Mutating a nanobody against a NIPSNAP domain-containing protein

Our target is a bacterial NIPSNAP domain-containing protein: MSAEVKTLDELAVGRTVELKIYQVKDGRWSEFLRCWRAVAALRQAAGFCIDFAVADVPGRRFIWAVSTASDFTEENVKYLSGDDRRAANVISDFIERFEIPKVIEIPIAPKNDGRP

Our starting binder is a nanobody, numbered sequentially along its chain: QVQLQESGGGLVQAGGSLRLSCAVSGSLSNLIYVDWYRQAPGKQRELVASLIRDGSTKYADSVKGRFTITRDNAKNTVYLQMNSLKPEDTAVYYCHAAGLFRSRYTTDGPYWGQGTQVTVSS

Predicted structure:
């Protein structure tokens, strides 16, 4: 039995996640992480979920994702305009470059085997 | 790639004027905010002027009455008019903005420009 592939139209109704891909400046991981923890706390206080956060140490990349159960656009406008978040812009001093695409969550069916 | 482009910096005599531009590649109709920051050598980056979605503005005390932030929606550009410039205004000026690209697939920001140098000589 072949796996069914969802159409692009079905992907348009999936949950939106904001993916953040930072290239961290050489030798600045400690400063970056300190600032990132402050940003992460502000995201959580604003009602966002942090879906994951990972460090690609050899590549000096930090990759994380945020989402919300509410309307993402409305909540993001409130969040970005806040004075506390704008004060946390100091994190940019430790980032060489970044990408922030909005992506669609792809549901993963559970495996048909036991749990590990 | 940079979504914000500053221009209009340069060398000017004290008492002179400059107008900085922040050209955006999106639409200002989606604007959440545009801030102008400056950073002098050896100093922390400081907020100079803000323009918020509702049209309200805010200025640092050191520039009130001398600097004016405005926008031109037709040109997708935000301006910082700087009058009565002083040597202490010498810095790299950055625009910083959110809400310039809004869609299901494009983030609201925030984004930084690359900066433009302003040098005020006595």
């Amino acid at each position: 039995m072949s796996a069914e592939v969802k159409t692009l139209d079905e992907l348009a109704v999936g949950r939106t996640v904001e993916l953040k891909i930072y290239q961290v400046k050489d030798g600045r991981w400690s400063e970056f992480l300190r600032c990132w923890r402050a940003v992460a706390a502000l995201r959580q206080a604003a009602g966002f979920c942090i879906d994951f956060a990972v460090a690609d140490v050899p590549g000096r990349r930090f990759i994380w994702a945020v989402s919300t159960a509410s309307d993402f656009t409305e909540e993001n406008v409130k969040y970005l305009s806040g004075d506390d978040r704008r004060a946390a812009n100091v994190i940019s001093d430790f980032i060489e470059r970044f990408e922030i695409p909005k992506v669609i969550e792809i549901p993963i069916a559970p495996k048909n085997d036991g749990r590990p | 790639q940079v979504q914000l482009q500053e221009s209009g910096g340069g060398l000017v005599q004290a008492g002179g004027s400059l107008r900085l531009s922040c050209a955006v590649s999106g639409s200002l109709s989606n604007l959440i905010y545009v801030d102008w920051y400056r950073q002098a050598p050896g100093k922390q980056r400081e907020l100079v002027a803000s323009l918020i979605r509702d049209g309200s503005t805010k200025y640092a005390d050191s520039v009130k009455g001398r600097f004016t932030i405005t926008r031109d929606n037709a040109k997708n550009t935000v301006y910082l008019q700087m009058n009565s410039l002083k040597p202490e205004d010498t810095a790299v000026y950055y625009c910083h903005a959110a809400g310039l690209f809004r869609s299901r697939y494009t983030t609201d920001g925030p984004y930084w420009g690359q900066g433009t140098q302003v040098t005020v000589s006595s």

The structures and binding effects here are all model predictions, so please don't take them as experimental findings.

We begin with I32T+K58F+Y111R. The binder's I32, in CDR1, rests against target V77 and S81; K58, in CDR2, grazes target D83; and Y111, in CDR3, lies on target F98. On this prediction, the mutations would make binding weaker. The mutant has no reliable pose, and we can't separate the three effects, so we keep the starting design.

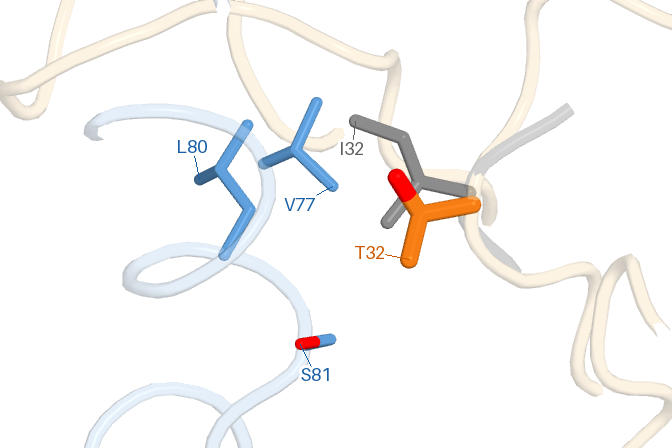
I32T overlaid on the earlier pose near target V77, L80 and S81, with the old side chain gray, the new one orange and target residues blue. Throughout, dashed lines are the polar contacts of just the one model drawn; a bond that most other predictions lack is treated as absent in the text.

P110T replaces a CDR3 proline that leans on target L80. As a result, predicted affinity is neither clearly gained nor lost. The mutant's pose is uncertain, so we learn little about threonine here and leave it behind.

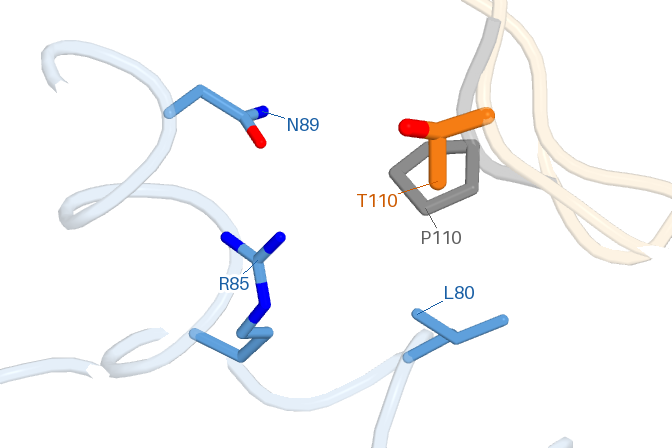
P110T beside target L80, R85 and N89.

Now take S50Q+T106Y+T107Y. S50, in CDR2, hydrogen-bonds to target R86. In CDR3, T106 brushes target K102, while T107 hydrogen-bonds to target E18 and sits against I100 and K102. When introduced into this binder, the mutations are predicted to impair binding. No dependable pose emerges to tell us why, and we drop them.

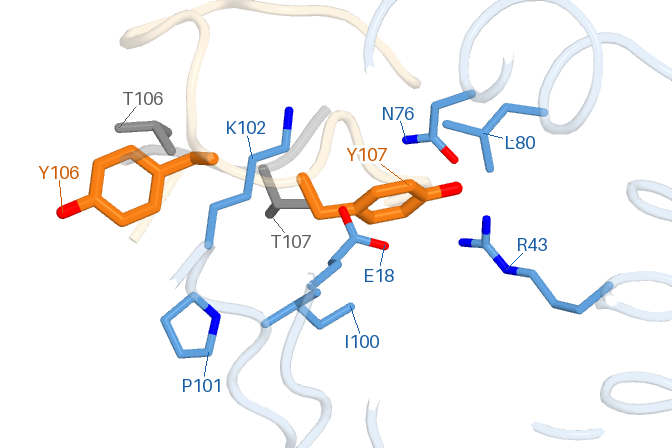
T107Y and T106Y overlaid on the earlier pose, near target E18, I100 and K102.

D108W removes a CDR3 aspartate that hydrogen-bonds to target N76. On this prediction, it would make binding stronger. The tryptophan itself finds no steady partner, but the pose shifts: binder L100 meets target V77, the Y105 backbone hydrogen-bonds to target T73, and T107 leaves target I100 and bonds to N76. The benefit may therefore come from reseating the loop. This becomes the best design so far.

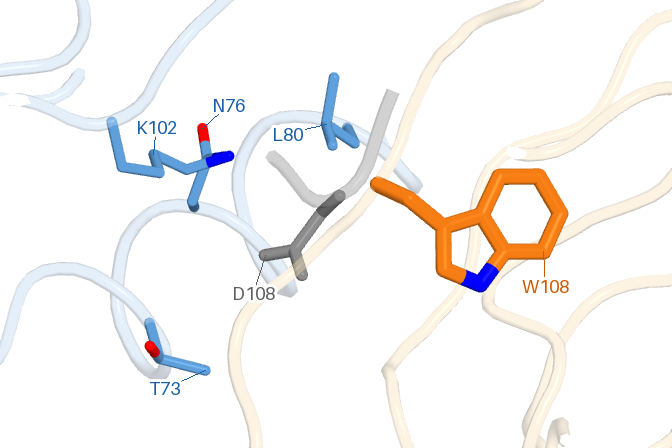
D108W with target T73, N76, L80 and K102.

Y105L changes the CDR3 residue whose backbone bonds to target T73. As a result, modelled affinity stays about where it was. Leucine keeps that bond, probably because a backbone contact asks little of the side chain. We stay with tyrosine.

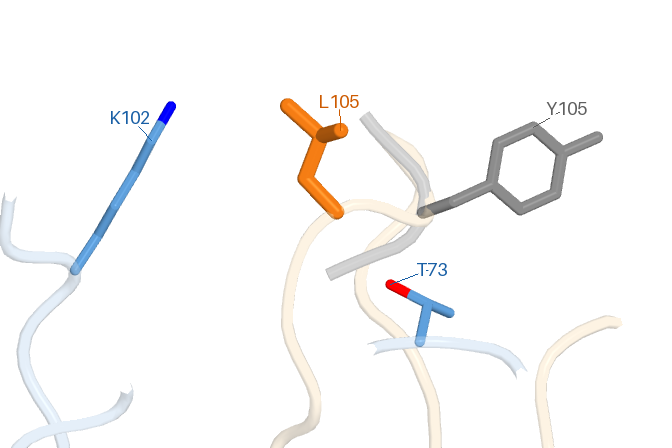
Y105L near target T73 and K102, with the old binder overlaid on the new pose.

T106M+T107R+P110W is all within CDR3. T106 now skims target T73, T107 bonds to target N76 and, through its backbone, K102, and P110 lies loosely by target L80, R85 and F98. Introduced together, the mutations are predicted to improve binding.

The pose shifts again. M106 packs against target E99 and I100. R107 stretches along target I100, P101 and K102, forms a salt bridge with E18, and pairs backbone to backbone with I100. W110 settles against target Y22, I95 and F98. Elsewhere, Y33 gains a hydrogen bond to target N89, the Y105 backbone trades target T73 for K102, and K58 comes close to the like charge of target R86. Charge pairing and fuller hydrophobic packing plausibly both help, though we can't credit any one mutation. We carry all three forward.

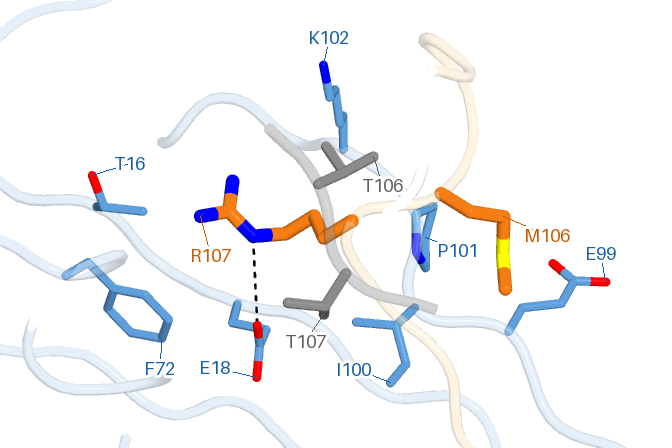
T107R and T106M among target E18, E99, I100, P101 and K102, with the old binder overlaid on the new pose.

Y111V shrinks the side chain lying on target F98. On this prediction, it would weaken binding. Valine makes no lasting contact. Although framework Y37 gains a hydrogen bond to target N89, M106 loses its packing and R107 its backbone bond to target I100. The tyrosine may help support the loop, and we keep it.

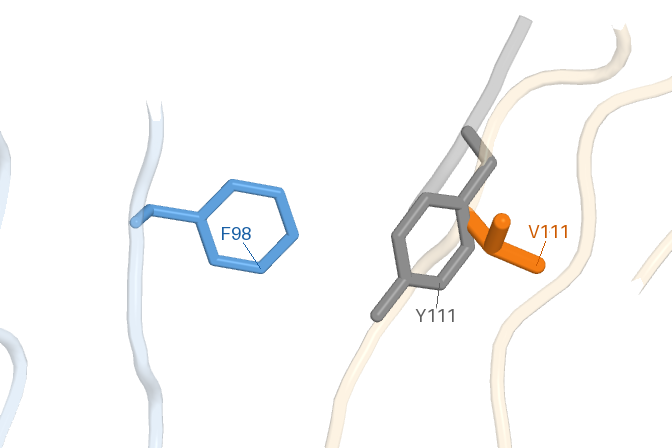
Y111V next to target F98.

S103T adds a methyl group to a CDR3 serine that just reaches target K102. Predicted affinity is essentially unchanged as a result. The threonine bonds to K102 through its backbone, so the methyl probably contributes little. Serine stays.

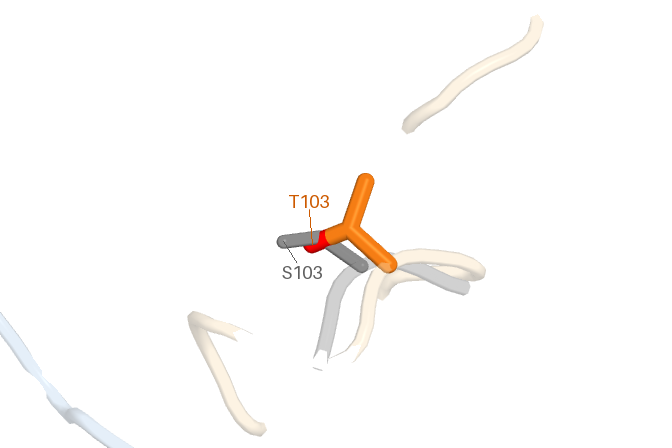
S103T, with no target residue near enough to be drawn.

Consider I32Y+M106I+W108M. I32 touches target V77, L80 and S81, and M106 covers target E99 and I100. In the current pose, W108 hydrogen-bonds to target E18 and packs against it, L80 and I100. In this binder, the mutations are predicted to impair binding severely. The mutant has no trustworthy pose. Reshaping several fitted side chains may be too disruptive, and we discard the set.

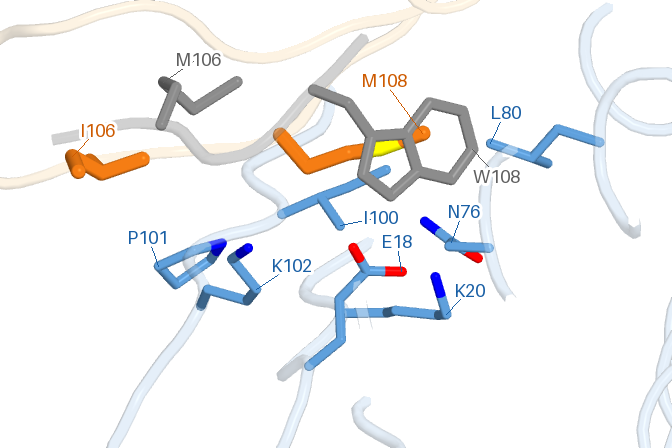
W108M and M106I near target E18, L80, I100 and K102.

Y33F takes the hydroxyl off a CDR1 tyrosine that packs against target L80 and R86 and hydrogen-bonds to N89. On this prediction, it would make binding much weaker. The pose becomes unreliable even though the ring remains, which suggests that the hydroxyl's bond to N89 matters. We retain Y33.

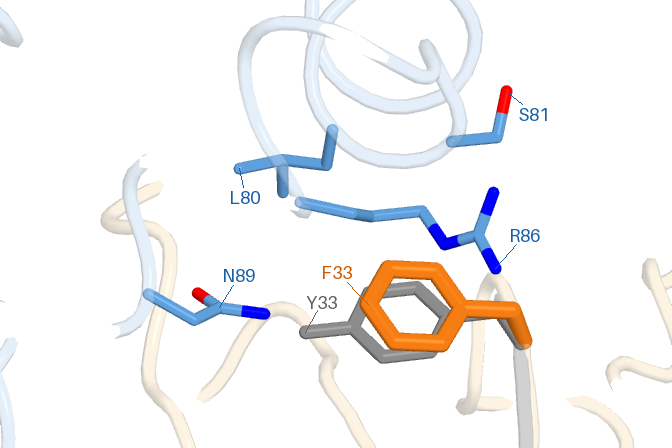
Y33F overlaid on the earlier pose, by target L80, R86 and N89.

In S50F+H96K+Y111M, S50 starts out bonded to target R86, H96 of CDR3 bonds to and rests on target N89, and Y111 contacts target F98. As a result of these mutations, much predicted affinity is lost. We get no firm pose. Phenylalanine can't supply serine's hydrogen bond, and lysine may bring unwelcome charge near target R86, but either explanation is a guess. None is kept.

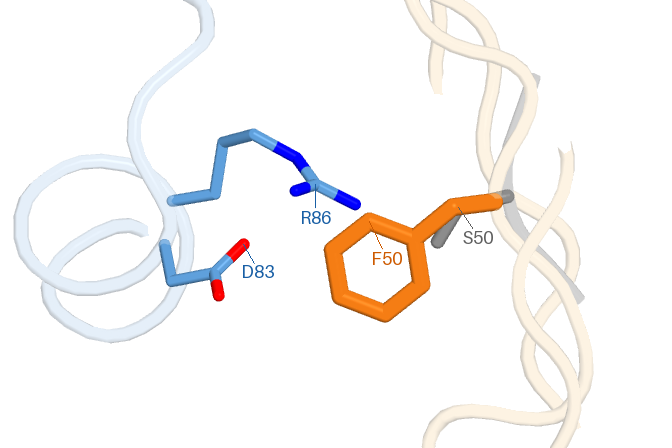
S50F overlaid on the earlier pose, beside target D83 and R86.

Y33F+M106H+W110R alters the tyrosine at target L80, R86 and N89, the methionine on target E99 and I100, and the tryptophan against target Y22, I95 and F98. Once introduced, the mutations are expected to impair binding greatly, and the pose is again in doubt. Y33F alone could account for that, so we can't judge the other two. We set them all aside.

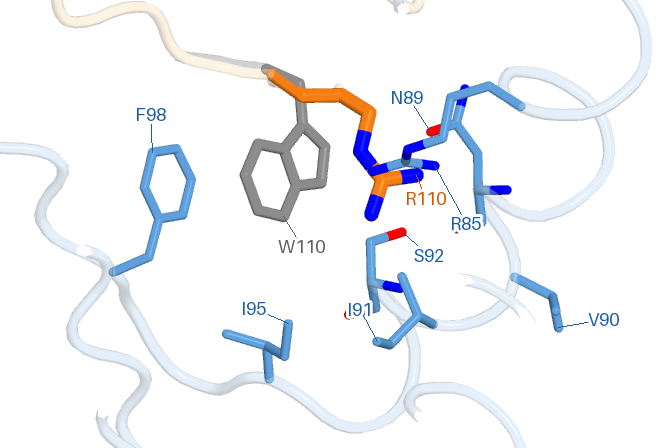
W110R overlaid on the earlier pose, near target S92, I95 and F98.

K58R swaps a lysine that now forms a salt bridge with target D83, close to target R86. On this prediction, it would make binding far weaker. The charge is conserved, yet no convincing pose remains. Perhaps arginine's broader tip fits poorly beside another arginine. We keep lysine.

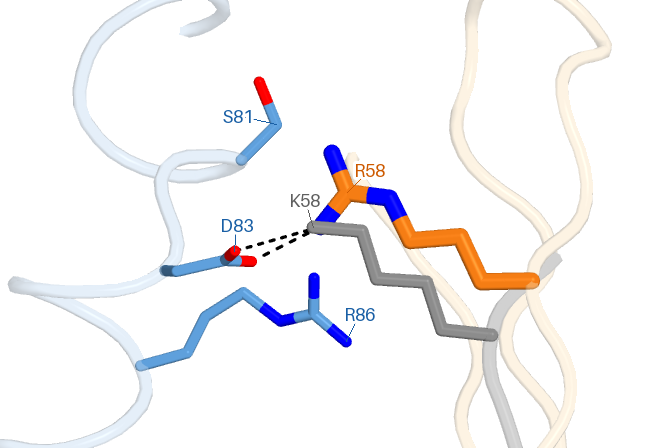
K58R with target S81, D83 and R86.

Y33H+D35N+R104K involves Y33, at target L80, R86 and N89; its CDR1 neighbor D35, which forms a salt bridge with target R86; and R104, in CDR3, which grazes target K102. As a result, predicted affinity falls sharply. The mutant can't be placed reliably. Histidine may lack the reach to N89, and asparagine has no charge to offer R86, though neither is tested alone. We pass on this set.

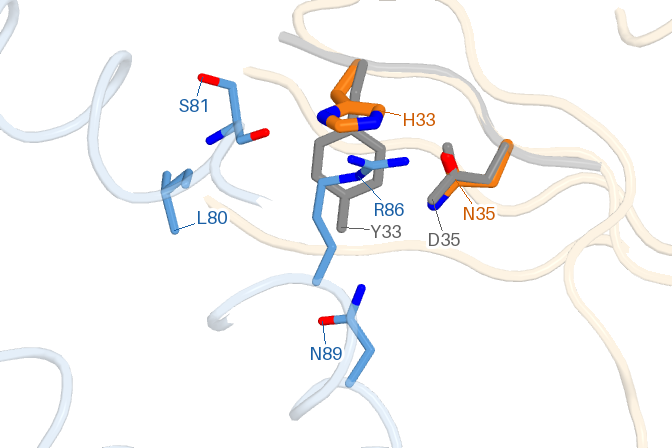
Y33H and D35N overlaid on the earlier pose, around target L80, R86 and N89.

Y33I+D35G+Y105R changes the same CDR1 pair at target R86, along with Y105, whose backbone pairs with that of target K102. When introduced, these mutations are predicted to impair binding heavily. The pose is unresolved; losing both the tyrosine's hydroxyl and the aspartate's charge is a plausible cause. The best design so far stands.

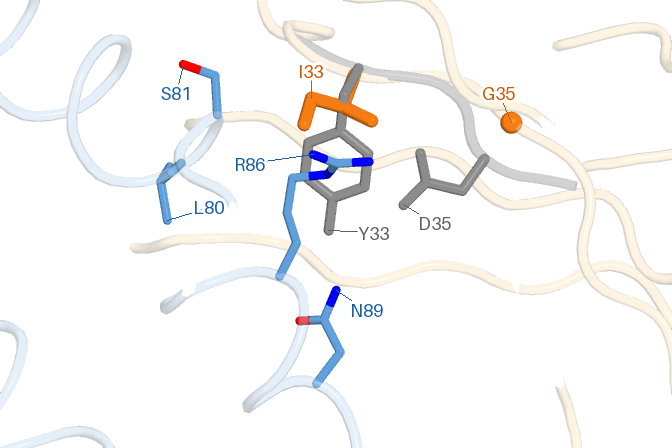
Y33I and D35G overlaid on the earlier pose, facing target L80, R86 and N89.

Now I52L+G99F+R104G. I52, in CDR2, lightly touches target S81 and R86; G99, in CDR3, has no steady target contact; and R104 skims target K102. On this prediction, the mutations would make binding much stronger.

L52 packs against target R86, while F99 finds no steady partner. The backbones of G104 and F101 hydrogen-bond to target K102, and Y105 bonds to and packs on target E99. Some packing goes: I32 on target V77, W108 on target E18 and Y111 on target F98, so that last contact appears dispensable here. Glycine may let the loop wrap around K102 while removing a nearby positive charge, but its share isn't isolated. We keep all three.

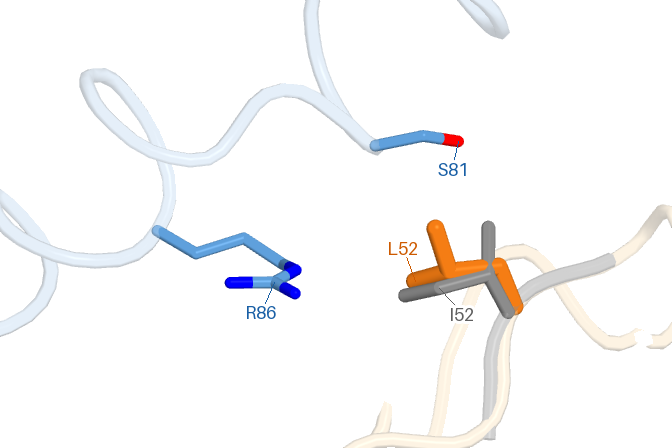
I52L beside target S81 and R86.

This mutant is the best overall, with a confidently modelled interface and far stronger predicted binding than the start. It carries I52L+G99F+R104G+T106M+T107R+D108W+P110W: QVQLQESGGGLVQAGGSLRLSCAVSGSLSNLIYVDWYRQAPGKQRELVASLLRDGSTKYADSVKGRFTITRDNAKNTVYLQMNSLKPEDTAVYYCHAAFLFRSGYMRWGWYWGQGTQVTVSS

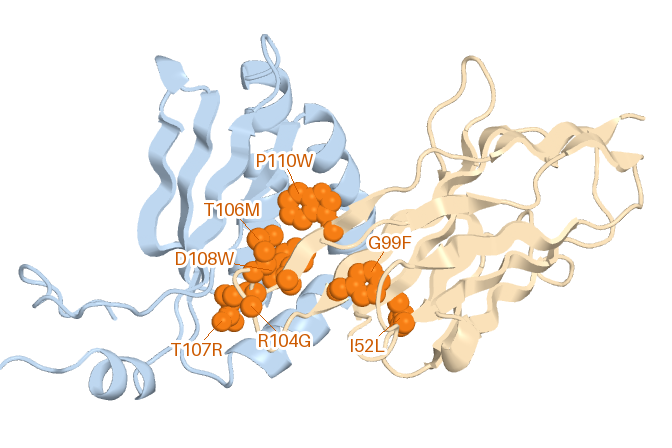
The whole final complex, with the target pale blue, the binder pale orange and the side chains that differ from the start as orange spheres.

So what does this target want? Around its helical residues R86 and N89, the predictions favor an acid at binder position 35, a small hydrogen-bonding serine at 50, leucine at 52, histidine at 96 and tyrosine at 33, with lysine at 58 pairing with target D83. Single mutants give the clearest support to Y33 and K58. Framework R45 and W112 keep their polar contacts with target D93 and S92.

Along target F98 to K102, the predictions favor a CDR3 that offers backbone hydrogen bonds, with glycine at 104 and methionine at 106. They also favor arginine at 107 for target E18, tryptophan at 108 against target L80 and I100, and tryptophan at 110 against target Y22, I95 and F98. Of these, only W108 is introduced on its own.

The predictions argue against removing the hydroxyl at 33, putting arginine at 58 or shrinking 111 to valine. Even a conservative swap can be costly where a side chain makes a specific polar contact.